# Fitting a helical minibinder to a Flavobacteriaceae monooxygenase

How can a small helical protein cover an oily patch while also satisfying the charged and polar groups around it? That is the problem posed by this site on an antibiotic biosynthesis monooxygenase from Flavobacteriaceae, where helix, strand and loop residues meet. All structures and binding effects described here are computed, and none is measured.

Target sequence: MIMEIMVKFELSAQENHIENIKVFFEKILQDTRDFDGCTGAQVSRSEQNPDKIVLIEYWESDTHFQKYLDWRKQTGDFNTLGSMLTTDPDIQIFELITTA

Starting binder: MEEIKELIDELMKYVEGSPIVDFKAWRLRQYIDEGNDDEKIIKRANFAVDNLYKEVKEEGISEEAIRLAERLRELIKELQ

The binder's second helix carries most of the interface. Its P19, I20, F23 and W26 rest against largely hydrophobic target residues, while its R27, Q30 and Y31 meet target N79 and D88. From the third helix, binder R44 and F47 reach the target loop around T86 and T87.

Each step changes the current lead, initially the starting binder, and is judged against it.

## F23W and W26F

Exchanging these two aromatic residues in the second helix is predicted to make binding far worse. F23 originally lies against target L69, F78 and I91, and W26 against K73, F78 and N79. The variant has no reliable bound arrangement. Ring size probably matters, though either change could be responsible.

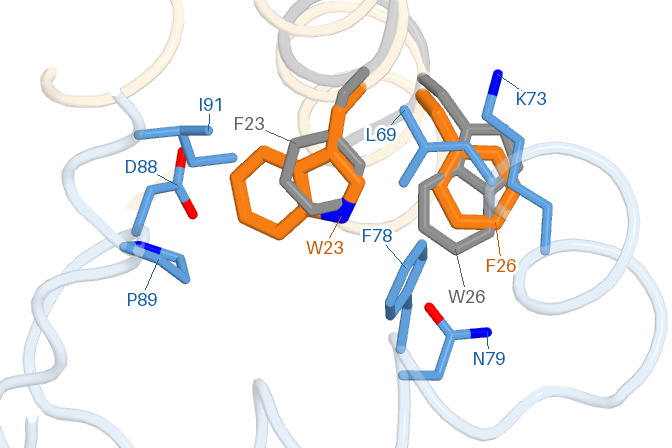
F23W and W26F near target L69, K73, F78 and I91, with old side chains gray, new ones orange and target residues blue. Only one of the repeated predictions is pictured each time, with dashes for its possible hydrogen bonds; a bond that most other predictions lack is treated as absent in the text.

## I20V and F23Y

This pair ranks lower. V20 keeps isoleucine's contacts with target I91 and I93, while Y23 holds F78 and I91 but trades L69 for P89. A hydroxyl may suit these oily surroundings poorly, or the shorter valine may fill less space.

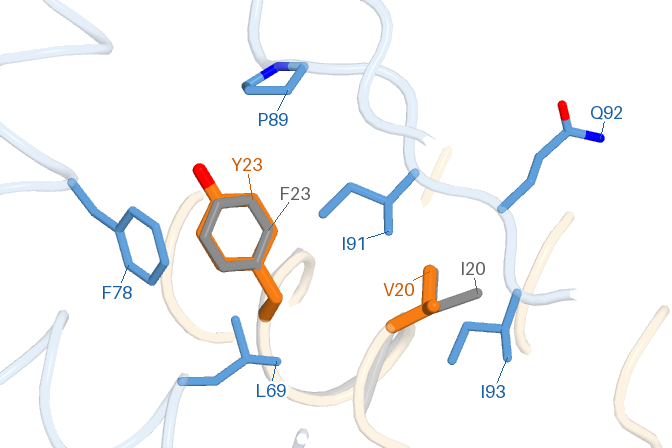
I20V and F23Y beside target L69, F78, P89, I91 and I93.

## I20W

Tryptophan at position 20 ranks far lower. Isoleucine sits against the target's strand residues I91 and I93, whereas the variant cannot be placed with confidence. The large, rigid ring plausibly does not fit.

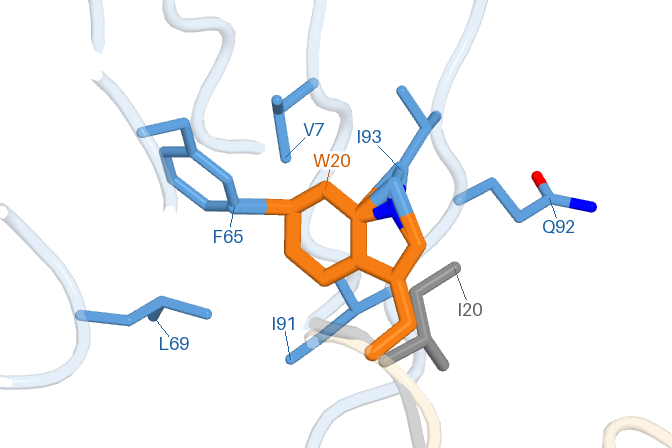
I20W near target I91, Q92 and I93.

## P19D

The P19D variant is predicted to bind far worse. Proline touches target F65 and Q66, and no dependable complex emerges with aspartate. Putting a charge against a phenyl ring may be costly, as may losing proline's rigidity.

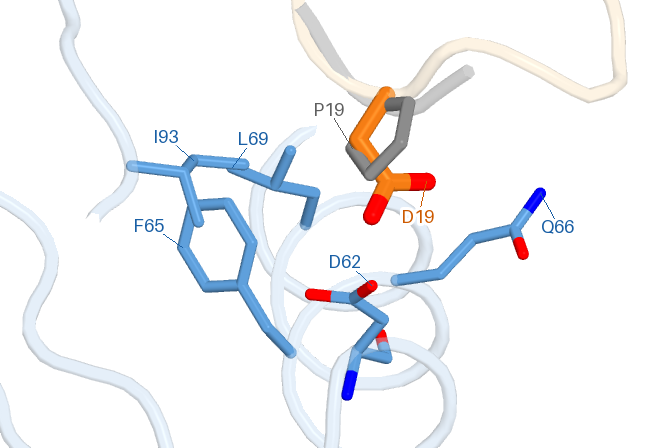
P19D near target F65 and Q66.

## R27F and K43E

Together these changes are predicted to bind better. R27 forms a hydrogen bond to target N79 and a salt bridge to D88; F27 instead lies against G82, D88 and P89. Glycine has no side chain, so it leaves a surface that a flat ring can cover.

Binder K24 now pairs with target D88 and bonds to the P89 backbone, and binder Y31 bonds to the G82 backbone. P19's contacts with the target fade. Position 43, in the third helix, has no steady target contact before or after. F27 is thus the likelier contributor, but neither change is tested alone. Both carry forward in the new lead.

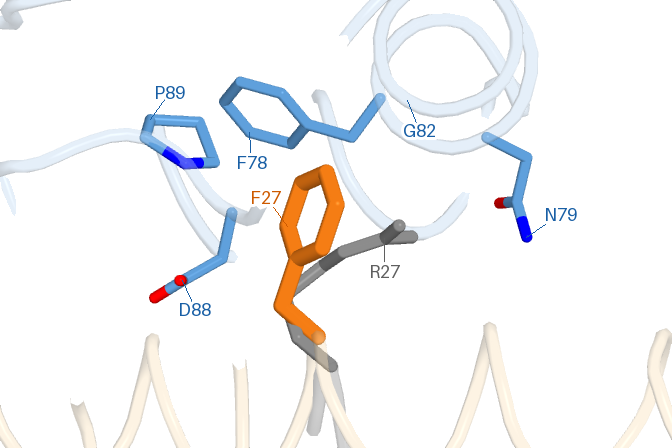
R27F among target F78, N79, G82, D88 and P89.

## F27W

With tryptophan here, the design ranks about the same. The larger ring adds target F78 and L85 to phenylalanine's contacts, but binder Y31 loses its hold on G82. Gains and losses may cancel, and the lead keeps F27.

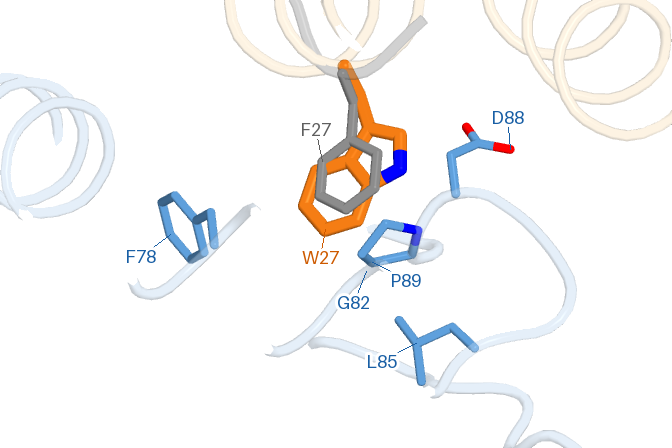
F27W against target F78, G82, L85, D88 and P89.

## F47Y

Predicted binding is essentially unchanged by F47Y. Either ring rests on target T87 from the third helix, and the added hydroxyl finds no partner. F47 stays.

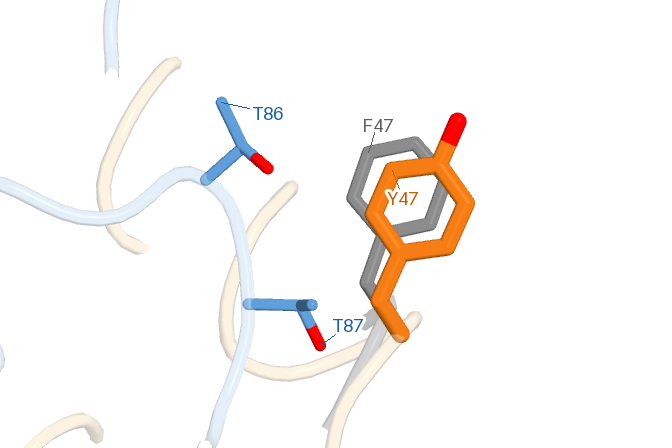
F47Y beside target T86 and T87.

## F47L and A48F

The double variant ranks lower. L47 only grazes target T87, and F48 makes no steady contact where alanine touched D88. Binder R44 gains a salt bridge to D88, while K24 loses its own and Y31 leaves G82. The added bulk may shift how the binder sits on this loop.

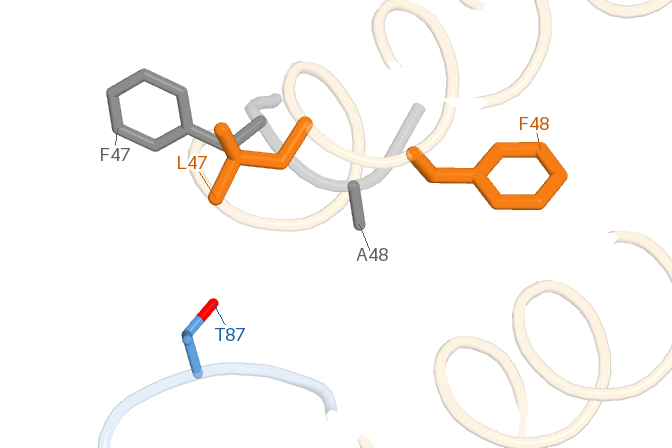
F47L and A48F near target T87, with the old binder laid onto the new pose.

## F47L

Alone, F47L ranks level with the lead and is not adopted. Leucine keeps the contact with target T87, so a ring seems unnecessary here. This points to A48F, alone or in combination, as the source of the previous decline.

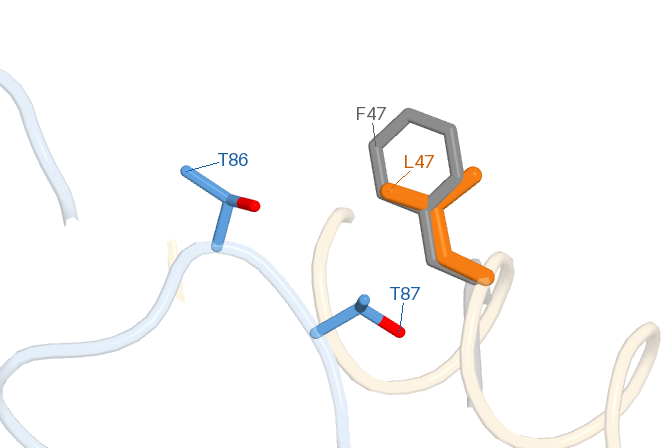
F47L beside target T86 and T87.

## W26Q and Y31W

These two changes are predicted to bind worse. Q26 still touches target K73 but loses tryptophan's contact with F78. W31 spreads over G82, T87 and D88 without tyrosine's bond to the G82 backbone. The lost aromatic packing is a plausible cause, though the two effects cannot be separated.

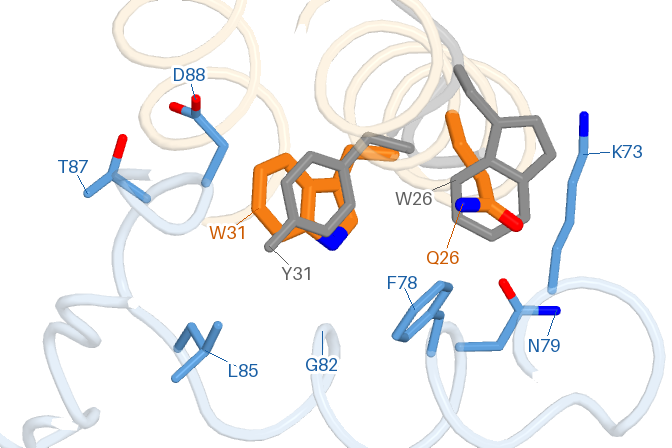
W26Q and Y31W near target K73, F78, G82, T87 and D88.

## P19T and R44Y

The design ranks lower with this pair. T19 touches target F65 and bonds to Q66, where the lead's proline only brushes Q66 and I93. Y44 keeps arginine's T86 contact and adds T87 and a bond to the D88 backbone. However, binder Y31 stops resting on G82 and F47 leaves T87, so the new contacts may come at their neighbors' expense.

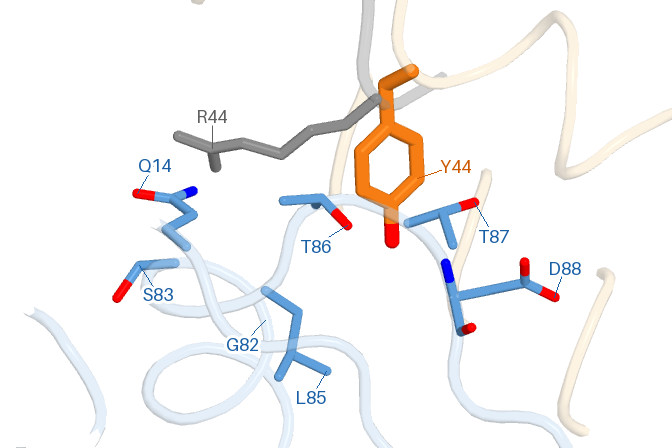
R44Y near target T86, T87 and D88.

## W26T and F27E

Replacing both rings ranks far lower. W26 covers target K73 and F78, and F27 covers G82, D88 and P89; without them, the binder has no credible placement. Lost packing and a negative charge near D88 could both contribute.

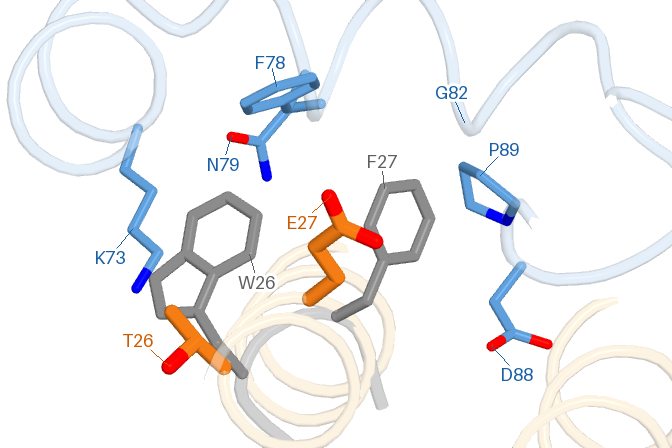
W26T and F27E near target K73, F78, G82 and D88, with the variant laid onto the earlier design's pose.

## K24R and Q30T

Binding is predicted to be far worse with these second-helix changes. R24 preserves lysine's salt bridge to target D88 but drops its bond to the P89 backbone. T30, shorter than glutamine, hardly reaches N79 and loses that hydrogen bond. Binder Y31 also moves from G82 to the D88 backbone. Side-chain length and shape may matter as much as polarity here.

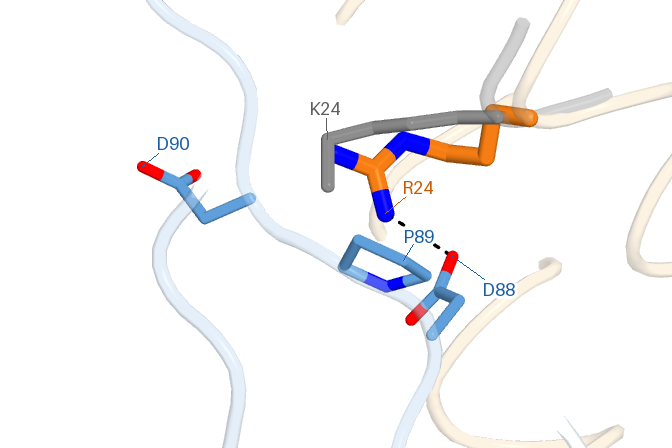
K24R beside target D88, P89 and D90.

## N51L

Leucine at this third-helix position ranks far lower. In the lead, N51 hydrogen-bonds to target T87 and D88. Leucine is similar in size but cannot make such bonds, and it has no steady target contact. Binder K24 and Y31 lose their bonds to the target backbone too, suggesting that asparagine helps align the binder with the loop.

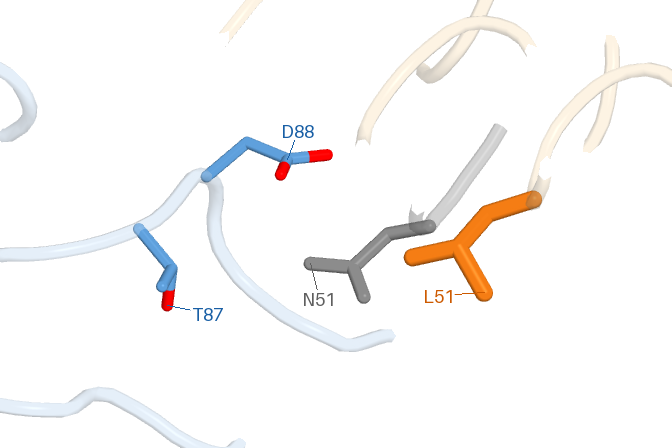
N51L near target T87 and D88.

## Y31L

This change leaves the ranking about where it was. Leucine gives up tyrosine's packing and hydrogen bond at target G82 and finds no steady replacement. Tyrosine's contacts therefore seem dispensable, perhaps offset as binder W26 gains N79 and F27 gains T87. The lead retains Y31.

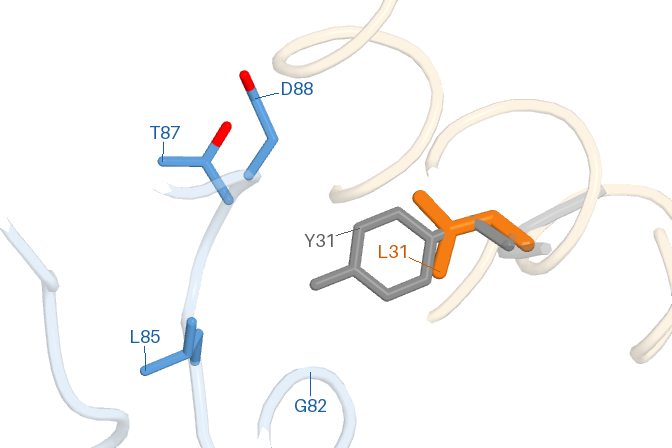
Y31L near target G82, L85, T87 and D88.

## A48Y

The A48Y variant is predicted to bind far worse. Tyrosine adds target T87 to alanine's D88 contact, yet binder F23 loses L69, and Q30 and Y31 lose their hydrogen bonds. As with A48F, a large ring here seems to disturb the wider interface.

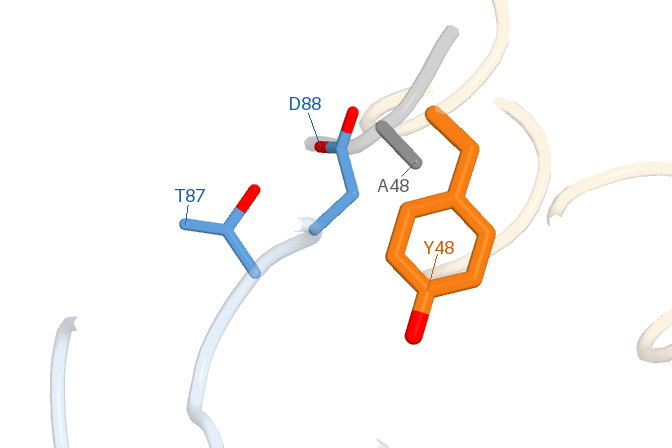
A48Y against target T87 and D88.

## F27H and F47G

This combination ranks far lower. H27 touches only target D88, giving up G82 and P89, while G47 leaves T87 and merely skims D88. Binder K24 loses its salt bridge and Q30 its bond to N79. Both changes remove hydrophobic surface, and glycine may also loosen the third helix.

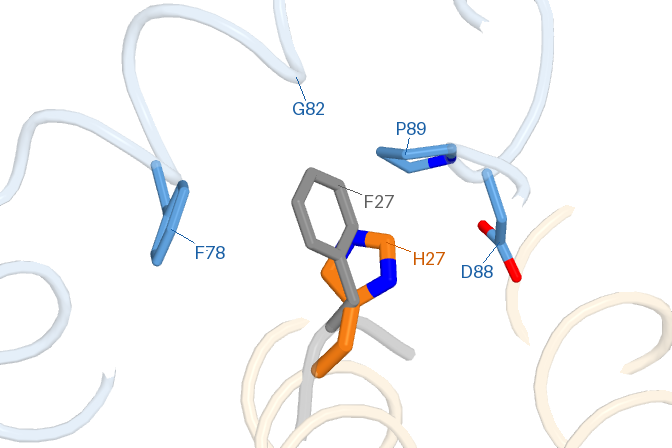
F27H near target F78, G82, D88 and P89.

## Y31H

Histidine at position 31 is predicted to bind better. It replaces tyrosine's contacts at target G82 with packing and a hydrogen bond at D88. Elsewhere, binder P19 regains F65 and D22 bonds to Q66, although K24 releases D88 and P89, and D22 approaches the like-charged D70.

Because leucine makes no difference here, the gain probably comes from what histidine adds: a compact polar ring suited to the aspartate. The change joins the current lead.

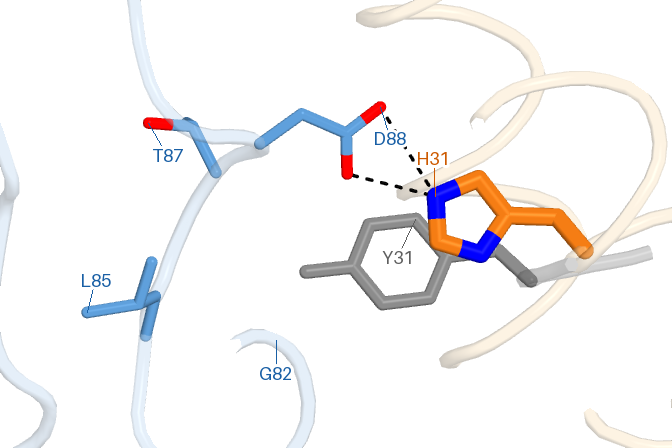
Y31H near target G82, L85, T87 and D88.

## The resulting design

The best design carries R27F, K43E and Y31H. It ranks far higher than the starting binder, and its interface is predicted with confidence.

Final binder: MEEIKELIDELMKYVEGSPIVDFKAWFLRQHIDEGNDDEKIIERANFAVDNLYKEVKEEGISEEAIRLAERLRELIKELQ

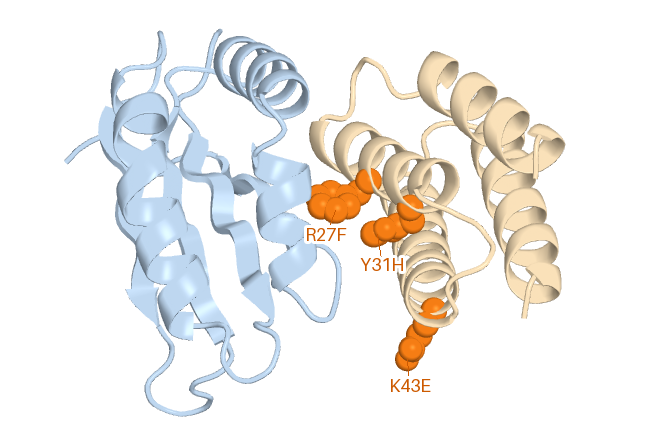
The whole final complex, with the target pale blue, the binder pale orange and side chains that differ from the start as orange spheres.

## What this target wants

The predictions favor a hydrophobic face on the binder's second helix. P19 meets target F65 and I93, I20 lies on the strand from I91 to I93, and F23 sits among F9, L69, F78, P89 and I91. W26 covers target K73 and F78, while phenylalanine or tryptophan at binder position 27 covers G82 and P89.

Around that face, they favor polar groups with the right reach: binder Q30 for target N79, H31 for D88, and asparagine at 51, whose replacement is costly. In the final model, binder D22 pairs with target K73, K24 with D90, and R44 with D88 and the nearby backbone. Binder position 47 accepts phenylalanine, tyrosine or leucine.

They disfavor aspartate at binder position 19, tryptophan at 20, large rings at 48 and leucine at 51. Small or polar replacements at 26 and 27 also fare poorly, though only paired changes test them. Extra contacts alone are no guide, since several variants gain them locally while losing others across the interface.